The target is the RNA polymerase alpha subunit C-terminal domain-containing protein: MTTSSKNKRTCSQGHTYYKSSDCPTCPICEQDLKPENGFLSLLSAPARRALENHGITTLQELSNYSEKDILKFHGMGPASLPKLRTALEARGLSFKE

The starting antibody Fv, numbered sequentially along each chain: VH: QVQLQESGPGLVKPSETLSLTCTVSGFSVTKHTWHWVRQAPGKGLEWLGVIYLDGATTYNTPFTSRLTISVDTSKNQFSLKLSSVTAADTAVYYCARSKNLYLDHWGQGTLVTVSS VL: EIVLTQSPDFQSVTPKEKVTITCRASQSIGSNLHWYQQKPDQSPKLLIKHASKLESGIPSRFSGSGSGTDFTLTINSLEAEDAATYYCQQGYGLTATFGQGTKLEIK

Co-folded model of the target and the binder:
């Protein structure tokens, strides 16, 4: 189904695509990343590595930890928490209390 | 309070598609994650899959080629389609709500029999 | 896949006794283990979340403990209405899994 209007968009990775005005995501980035791992690209390399070293590669796995737990990981800073919280909430998840 | 109710045909022929709907009341389907679980007669619980708020899905490995879970926000419902069914797919099917990976509300379950 | 193994498969017990059911995970899952009760011809009901947190509305005779790989559901002073099958469930891995179940029968 093709809409009668299309908006040119450029994502944070430089990909250019056409979507309706209500489409929030870059389809090229989604194809390059598994749906469960996409949030890792939001993080600095040290923060991503901190999660991966603790076996956290999906939002489902991330939701098993509290924010306090995450901040104790070597390489993890508080600047990452809002990004992670937003990613969890977009899936209908939250950090562990 | 939150209530979930499964609906759909109780009898499905082999090789056809099993199709069920879960109607959610007292809570928005757009707020949590939603699961399907089944239980063959006399057997334990088998997790089938989940759909997340953003529309992403994760399916149990044996079902990845046959299972589709979807959401209809206008009707406050989510659905299951299981293609190419056999007698092994005879079970009670439950829909459930999840918060932080535990299933805190369950439907009453609906028996689906796969038979000629 | 994370396999959950419950013990025992079946237990027949006298009212008022303390009952212990165990669940062992094939790998560490922290505290991400949940317990359900299923009475005959009924849907499962959540009892315990995150290994030890009692769900609202569940009697205080139910409790849970454990972390890592070994988890325990305890029923203090068993009541006749507790005759049911009990399941543990993990949501830590990519796919959720349930234990095989423990059927509890009242003498």
């Amino acid at each position: 189904m093709t809409t009668s209007s299309k908006n040119k968009r450029t994502c944070s990775q430089g990909h250019t695509y056409y979507k309706s005005s209500d489409c929030p995501t870059c389809p090229i980035c989604e194809q390059d990343l598994k749906p469960e791992n996409g949030f890792l690209s939001l993080l600095s390399a040290p923060a991503r590595r901190a999660l991966e070293n603790h076996g956290i590669t999906t939002l489902q796995e991330l939701s098993n930890y509290s924010e306090k737990d995450i901040l104790k990981f070597h390489g993890m800073g508080p600047a990452s928490l809002p990004k992670l919280r937003t990613a969890l909430e977009a899936r209908g998840l939250s950090f562990k209390e | 309070q939150v209530q979930l109710q499964e609906s759909g045909p109780g009898l499905v022929k082999p090789s056809e598609t099993l199709s069920l709907t879960c109607t959610v009341s007292g809570f928005s389907v757009t707020k949590h994650t939603w699961h399907w679980v089944r239980q063959a007669p006399g057997k334990g619980l088998e997790w089938l899959g989940v759909i997340y708020l953003d529309g992403a899905t994760t399916y149990n490995t044996p079902f990845t080629s046959r299972l589709t879970i979807s959401v209809d926000t206008s009707k406050n419902q989510f659905s299951l389609k299981l293609s190419s069914v056999t007698a092994a797919d005879t079970a009670v099917y439950y829909c459930a709500r999840s918060k932080n990976l535990y299933l805190d509300h369950w439907g009453q379950g609906t028996l689906v029999t796969v038979s000629s | 896949e994370i396999v959950l193994t419950q013990s025992p498969d079946f237990q027949s017990v006298t009212p008022k006794e303390k009952v212990t059911i165990t669940c062992r995970a094939s790998q560490s899952i922290g505290s991400n283990l949940h317990w359900y009760q299923q009475k005959p011809d009924q849907s499962p009901k959540l009892l315990i979340k995150h290994a030890s947190k009692l769900e609202s509305g569940i009697p205080s005779r139910f409790s849970g403990s454990g972390s890592g790989t070994d988890f325990t559901l305890t029923i203090n002073s068993l009541e006749a209405e507790d005759a049911a099958t009990y399941y543990c469930q993990q949501g830590y891995g990519l796919t959720a899994t349930f234990g095989q179940g423990t059927k509890l029968e009242i003498k």

All structures and binding effects here are computed predictions, not experimental measurements.

## Step 1: VH 52

What happens on changing VH Tyr52 to Val, in CDR-H2?

Result: The variant is inferior by the score, and the start remains the running best. Valine gives up the aromatic ring and hydroxyl, but neither design is placed reliably on the target, so contacts cannot explain the loss.

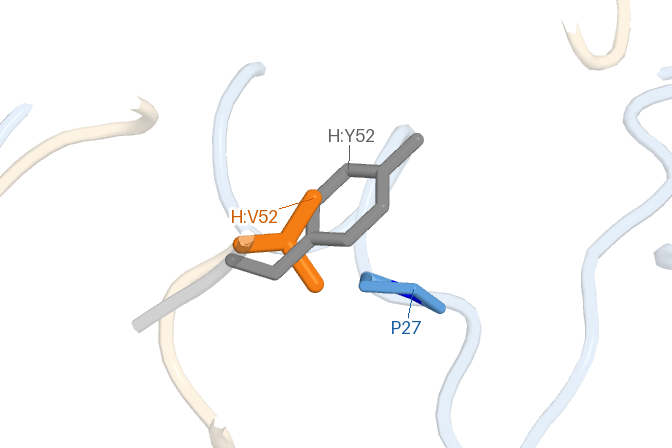
VH Tyr52 to Val beside target Pro27, with the old side chain gray, the new one orange and the target blue. Each close-up shows one of several predicted models, with close polar atoms joined by dashes; a bond that most other predictions lack is treated as absent in the text.

## Step 2: VL 94

Does changing VL Leu94 to Arg, in CDR-L3, help?

Result: It is predicted to bind more weakly and is dropped. A positive charge replaces a hydrophobic side chain, but the binding mode is still uncertain, and so is the cause.

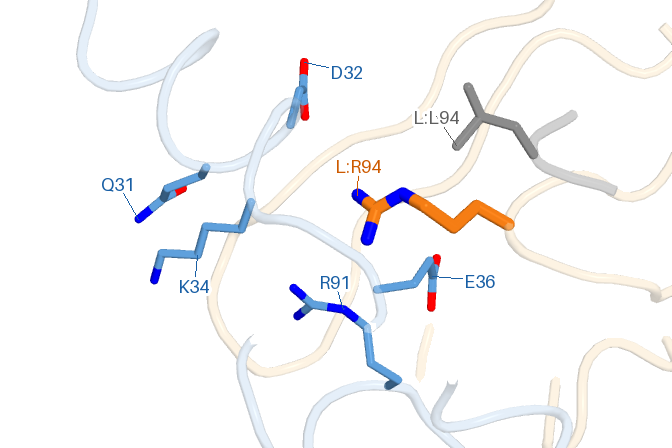
VL Leu94 to Arg, with target Gln31, Asp32, Lys34, Glu36 and Arg91.

## Step 3: VH 53, VL 30 and VL 93

What about VH Leu53 to Arg, VL Gly30 to Arg and VL Gly93 to Ser together?

Result: The combination is superior by the score and becomes the running best. A well-defined complex now appears. VH Arg53 hydrogen-bonds to the backbone of target Glu89, forms a main-chain hydrogen bond with target Arg91, and rests against Arg91 and Gly92. VL Arg30, in CDR-L1, lies against target Tyr65 and forms a salt bridge with Asp69. The VL Ser93 backbone bonds to target Gln60. The long arginines may anchor two separate patches, but no single change can be credited.

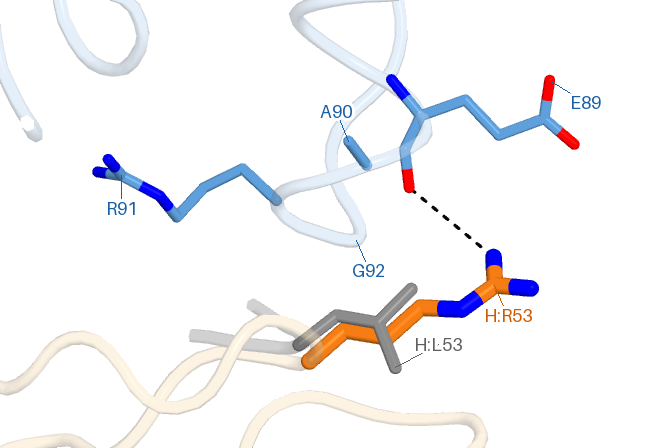
VH Leu53 to Arg, with target Glu89, Ala90, Arg91 and Gly92.

## Step 4: VH 56

How does VH Ala56 to Glu, in CDR-H2, fare?

Result: It is predicted to bind far more weakly and is discarded. Alanine only grazes target Arg91. Glutamate might seem a natural partner for that arginine, yet the complex becomes uncertain. Its bulk, or repulsion from nearby target Glu36, may be responsible.

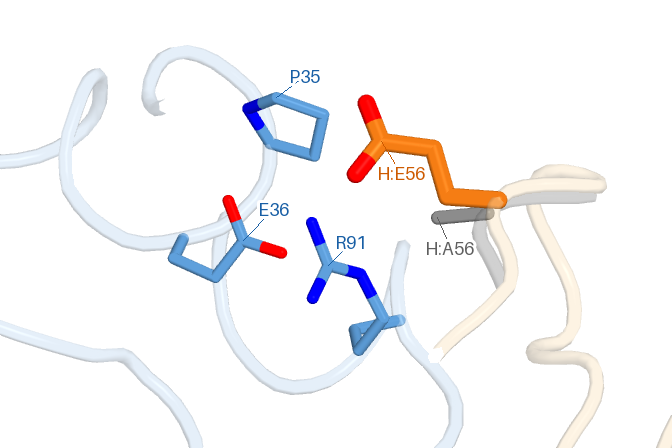
VH Ala56 to Glu, with target Pro35, Glu36 and Arg91.

## Step 5: VH 58

And VH Thr58 to Asp, in the same loop?

Result: This is inferior by the score, so threonine stays. It lightly touches target Glu36, whereas the variant has no dependable placement. Putting one carboxylate near another is a plausible cost.

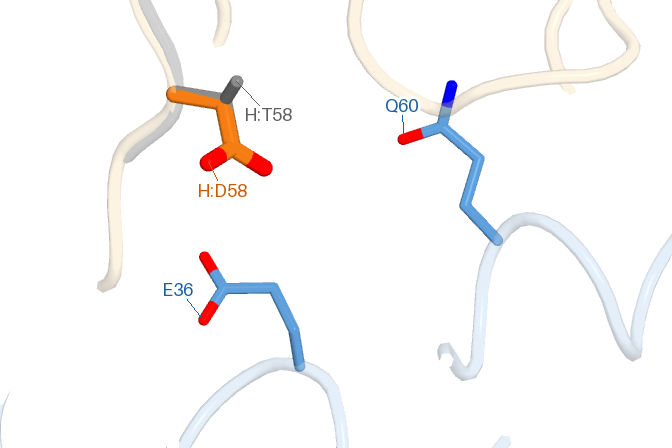
VH Thr58 to Asp, with target Glu36 and Gln60.

## Step 6: VL 30

What follows from changing VL Arg30 to Asn?

Result: The variant is predicted to bind far more weakly, and arginine is kept. Short, neutral asparagine cannot form the salt bridge to target Asp69 and offers less surface to Tyr65. With the new complex unresolved, however, we cannot tell whether those losses or asparagine itself cause the drop.

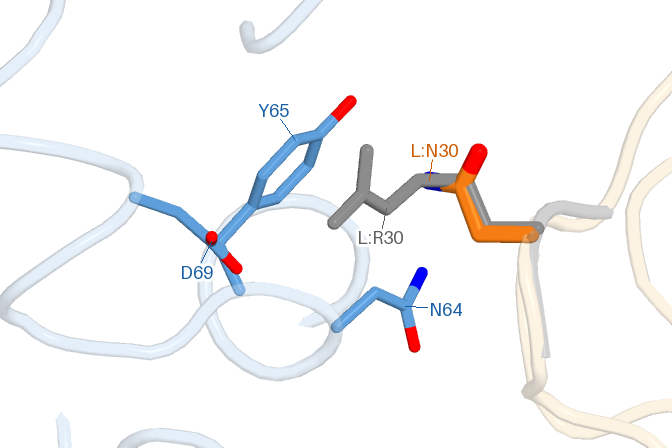
VL Arg30 to Asn, with target Asn64, Tyr65 and Asp69.

## Step 7: VL 92

What does VL Tyr92 to Leu do in CDR-L3?

Result: It is far inferior by the score and is set aside. Tyrosine lies against target Asn64 and bonds to it through its own backbone. Leucine has the same backbone, yet the variant finds no convincing placement, which suggests that the flat ring helps seat this loop.

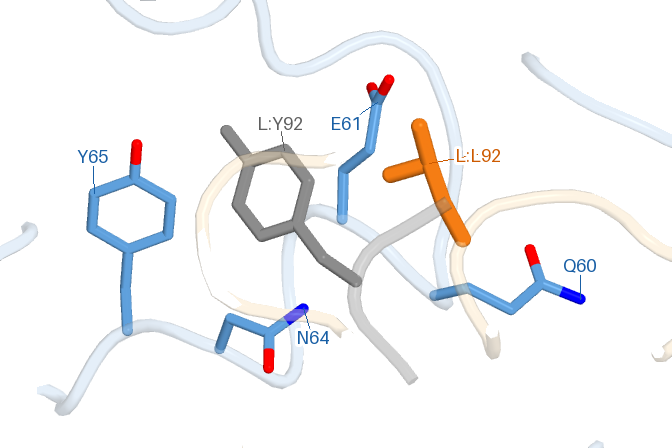
VL Tyr92 to Leu, with target Gln60, Glu61, Asn64 and Tyr65.

## Step 8: VH 33 and VL 91

What if VH Thr33 to Val, in CDR-H1, accompanies VL Gly91 to Leu, in CDR-L3?

Result: The design is predicted to bind more tightly and becomes the running best. Threonine only brushes target Arg91 and Gly92, while valine sits against Gly92. VL Gly91 skims target Gln60 and Asn64, while leucine presses against Gln60 and bonds to it through its backbone. This packing seems to outweigh two losses: the bond from VH Asn100 to the target Ser94 backbone, and the contact of VH Leu101 with target Leu93. The two changes' contributions cannot be separated.

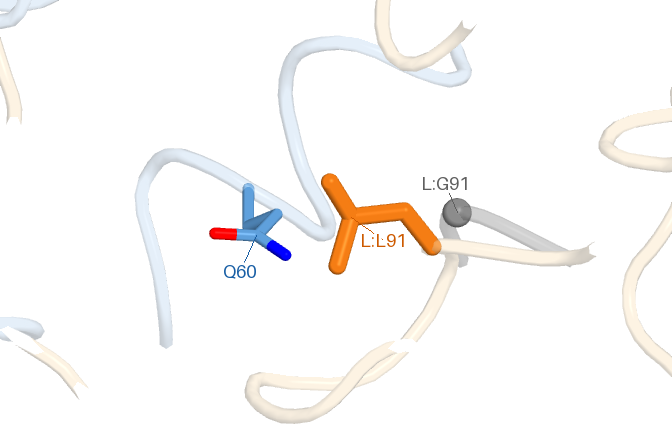
VL Gly91 to Leu, with target Gln60.

## Step 9: VL 32

How does CDR-L1 respond to VL Asn32 to His?

Result: The variant is far inferior by the score, so asparagine remains. Its amide hydrogen-bonds to target Asn64, and with histidine the complex is no longer well defined. The larger ring may fit poorly where the amide sits.

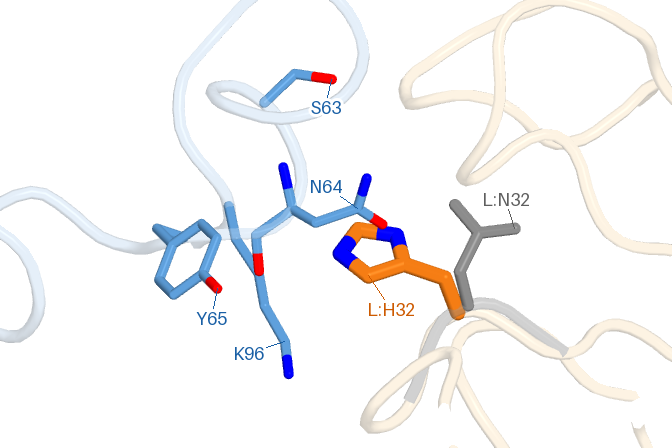
VL Asn32 to His, with target Ser63, Asn64, Tyr65 and Lys96.

## Step 10: VL 31

Next door, what is the effect of VL Ser31 to Ala?

Result: It is predicted to bind more weakly and is not kept. Removing the hydroxyl removes a hydrogen bond to target Lys96, and alanine finds no lasting contact. The binder also shifts. VH Asn100 and Leu101 gain contacts along target Gly92 to Ser94, but VH Val33 leaves Gly92, VH Tyr52 loses its bond to target Gln60, and VH Arg53 loses its main-chain bond to target Arg91. The hydroxyl may therefore help set the overall orientation.

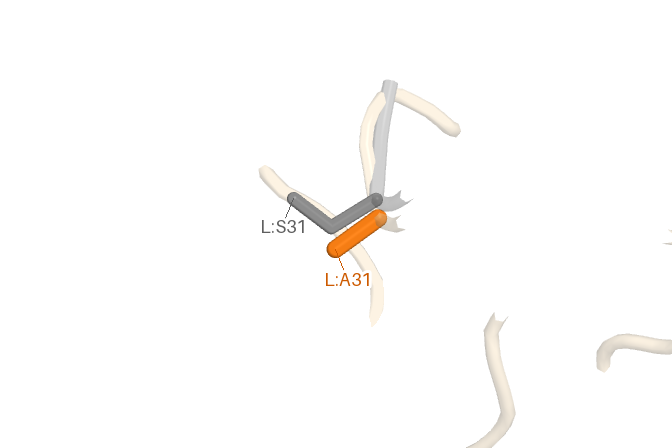
VL Ser31 to Ala, with no target residue near enough to be drawn.

## Step 11: VH 33

What comes of changing VH Val33 to Asn?

Result: Superior by the score, this becomes the running best. Asparagine keeps the contact with target Gly92 and adds a hydrogen bond to the Arg91 backbone, which valine's side chain cannot make. VH Asn100 regains its bond to the target Ser94 backbone, though VH Arg53 loses its bond and packing with Arg91. A small amide appears to suit this exposed main chain.

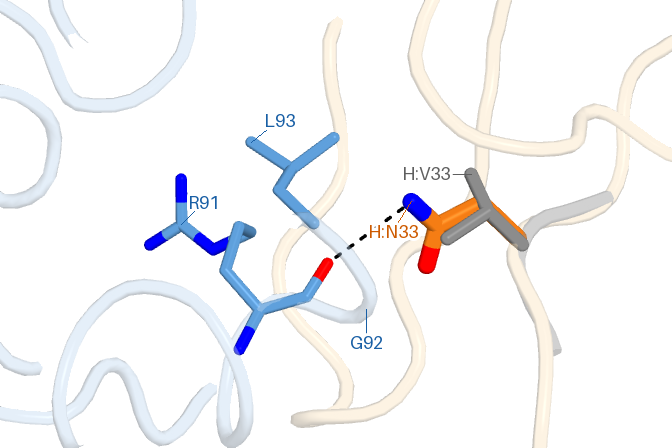
VH Val33 to Asn, with target Arg91, Gly92 and Leu93.

## Step 12: VH 53 and VL 91

How do VH Arg53 to Ser and VL Leu91 to Met fare together?

Result: The variant is predicted to bind more weakly, and neither change is kept. Serine bonds to the backbone of target Ala90, Arg91 and Gly92, replacing arginine's bond to Glu89 and its packing against Gly92. Methionine makes a backbone bond to target Gln60 in place of leucine's packing. Extra hydrogen bonds may not repay the lost surface contact, though either change could be responsible.

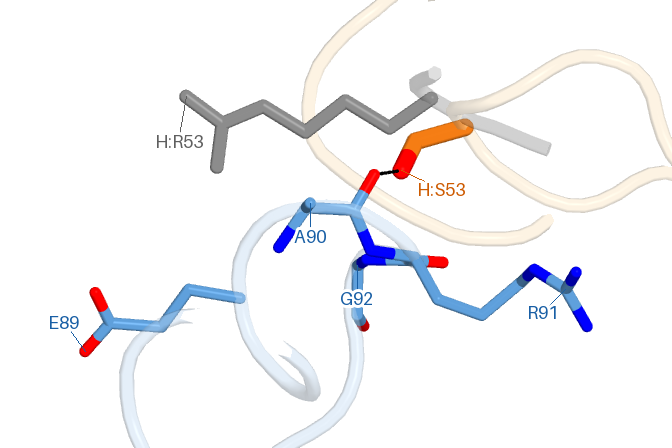
VH Arg53 to Ser, with target Glu89, Ala90, Arg91 and Gly92.

## Step 13: VL 32

With VH Asn33 in place, what does VL Asn32 to His do?

Result: It is inferior by the score and is again dropped. Histidine bonds to the backbone of target Asn64, replacing asparagine's bond to that residue, and leans on Asn64 and Lys96. The binder moves: VL Tyr92 gains a backbone bond to target Gln60, while VH Tyr52 loses its bond and VL Leu91 its packing there. Accommodating the ring seems to disturb the centre of the interface.

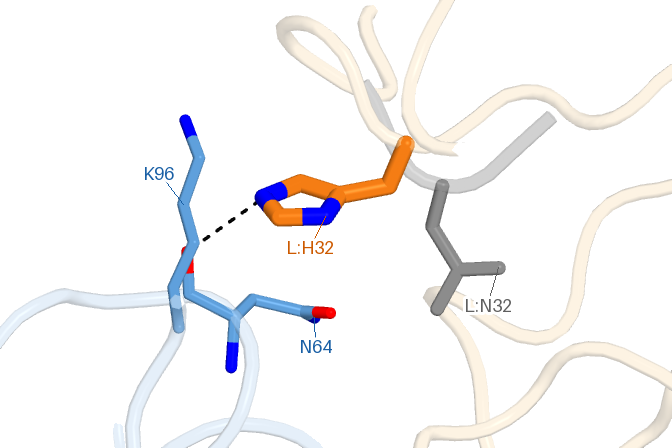
VL Asn32 to His, with target Asn64 and Lys96.

## Step 14: VH 33 and VL 30

What about VH Asn33 to Glu with VL Arg30 to Ser?

Result: This design is predicted to bind far more weakly and is discarded. It has no reliable binding mode. Glutamate cannot donate a hydrogen bond to the backbone of target Arg91 as asparagine can. Serine lacks arginine's reach to target Tyr65 and Asp69, although it removes a positive charge near Lys96. Either change, or both, may account for the fall.

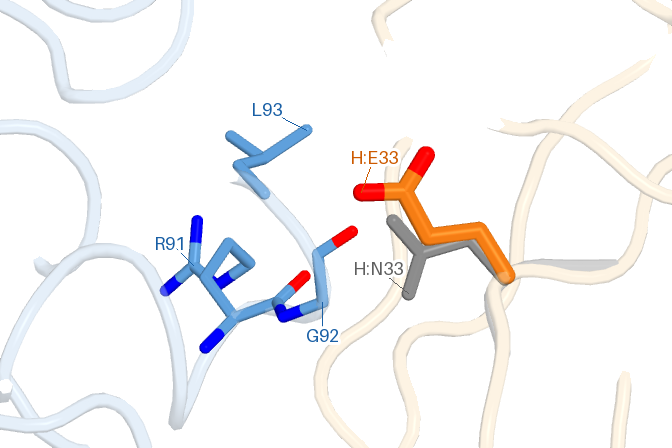
VH Asn33 to Glu, with target Arg91, Gly92 and Leu93.

## Step 15: VH 101, VL 30 and VL 91

What if VH Leu101 to Asp, in CDR-H3, joins VL Arg30 to Lys and VL Leu91 to Thr?

Result: The trio is inferior by the score, and the running best stands. Both leucines lie against target Gln60, whereas aspartate hardly reaches it and threonine offers a backbone bond instead. VH Tyr52 also loses its bond to Gln60. Lysine keeps the contact with target Tyr65 but not the Asp69 salt bridge. A looser fit around Gln60 is one possible cause.

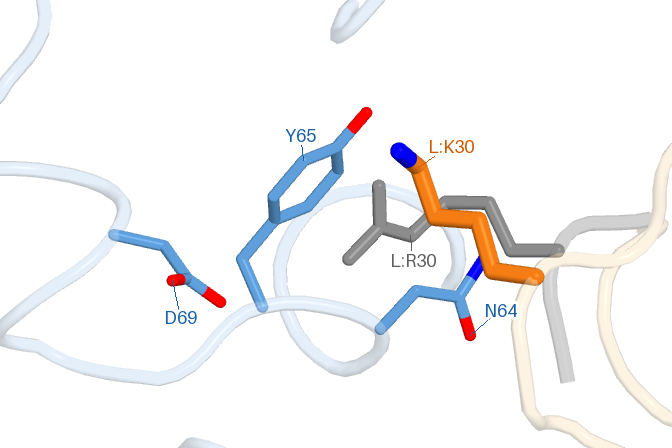
VL Arg30 to Lys, with target Asn64, Tyr65 and Asp69.

## Step 16: VH 101

What does VH Leu101 to Ser do alone?

Result: The design is predicted to bind far more tightly and becomes the running best. Serine only brushes target Gln60, where leucine packs, but the binder repositions. The VH Asn100 backbone now bonds to Gln60, and VL Ser93 gains a hydrogen bond and packing with target Glu61. VH Asn100 gives up one bond to target Ser94 while retaining that to its backbone. The gain seems indirect, with a smaller side chain letting other residues settle onto the target.

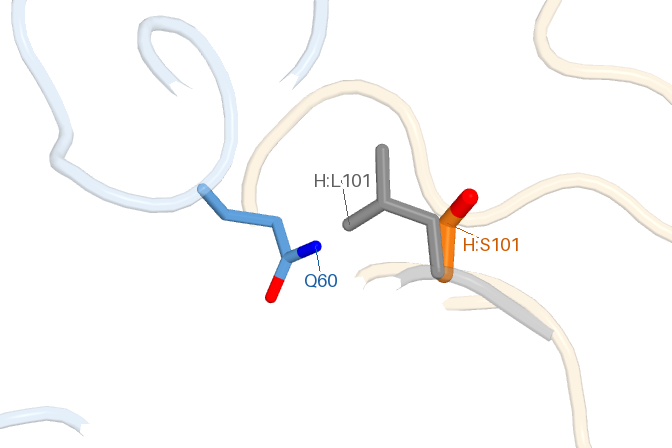
VH Leu101 to Ser, with target Gln60.

## Step 17: VL 31

How does VL Ser31 to Asp compare?

Result: It is about level by the score, so serine stays. The hydrogen bond to target Lys96 becomes a salt bridge, but VL Arg30 now lies close to that same lysine. Attraction and repulsion may roughly cancel.

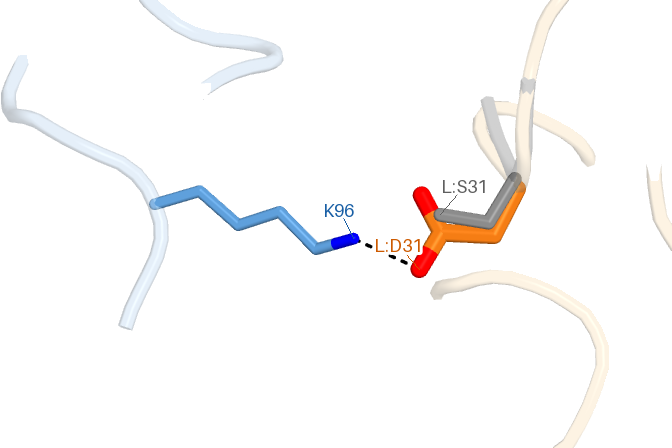
VL Ser31 to Asp, with target Lys96.

## Step 18: VL 30

What happens with VL Arg30 to Thr?

Result: Predicted binding is essentially unchanged, and arginine is retained. Threonine only grazes target Asn64 and Tyr65, giving up the Tyr65 packing and the Asp69 salt bridge. Those contacts thus appear dispensable here. The contrast with asparagine in step 6 may reflect the side chain or the intervening changes, and the contacts do not settle which.

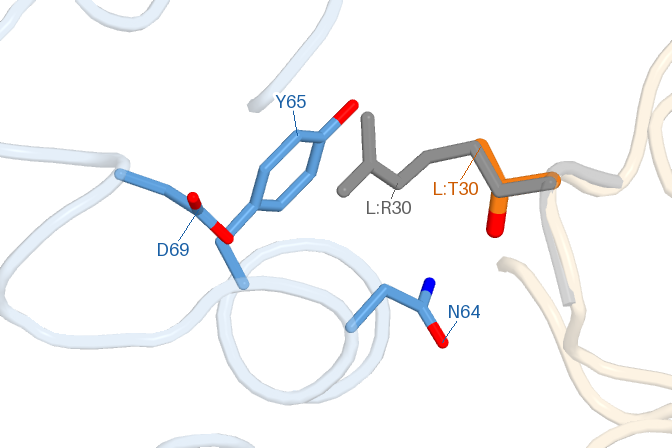
VL Arg30 to Thr, with target Asn64, Tyr65 and Asp69.

## What the target favors

The best design overall comes from step 16: VH: QVQLQESGPGLVKPSETLSLTCTVSGFSVTKHNWHWVRQAPGKGLEWLGVIYRDGATTYNTPFTSRLTISVDTSKNQFSLKLSSVTAADTAVYYCARSKNSYLDHWGQGTLVTVSS VL: EIVLTQSPDFQSVTPKEKVTITCRASQSIRSNLHWYQQKPDQSPKLLIKHASKLESGIPSRFSGSGSGTDFTLTINSLEAEDAATYYCQQLYSLTATFGQGTKLEIK

It carries VH Asn33, Arg53 and Ser101 with VL Arg30, Leu91 and Ser93. It is predicted to bind far more tightly than the start, through a confidently modelled interface.

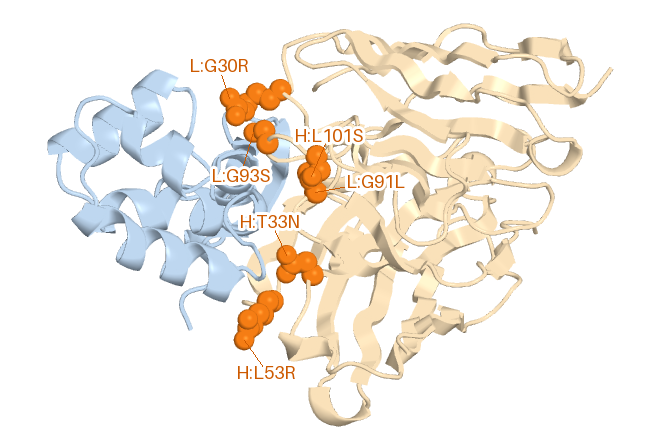
The final complex, with the target pale blue, the binder pale orange and side chains that differ from the start as orange spheres.

Along target Glu89 to Ser94, the predictions favor side chains that hydrogen-bond to exposed backbone: asparagine at VH 33 and VH 100, and arginine at VH 53. VH Asp54 pairs with target Arg91, while aromatic VH Tyr52 covers Arg91 and Leu93 and bonds to Gln60.

Around target Gln60 to Tyr65, they favor small, neutral serine at VH 101, an aromatic ring at VL 92 and a compact amide at VL 32. VL Leu91 and Ser93 meet target Gln60 and Glu61, though neither is tested alone. At the edges, hydrophobic VL Leu94 rests on target Glu36 and Thr58, and either serine or aspartate at VL 31 serves target Lys96. VL 30 accepts arginine or threonine in the final setting.

The predictions disfavor acidic residues at VH 56 and 58, valine at VH 52, histidine at VL 32, alanine at VL 31, leucine at VL 92 and arginine at VL 94, as well as asparagine at VL 30 in an earlier setting. They appear to reward the fit of the whole interface more than any added local bond.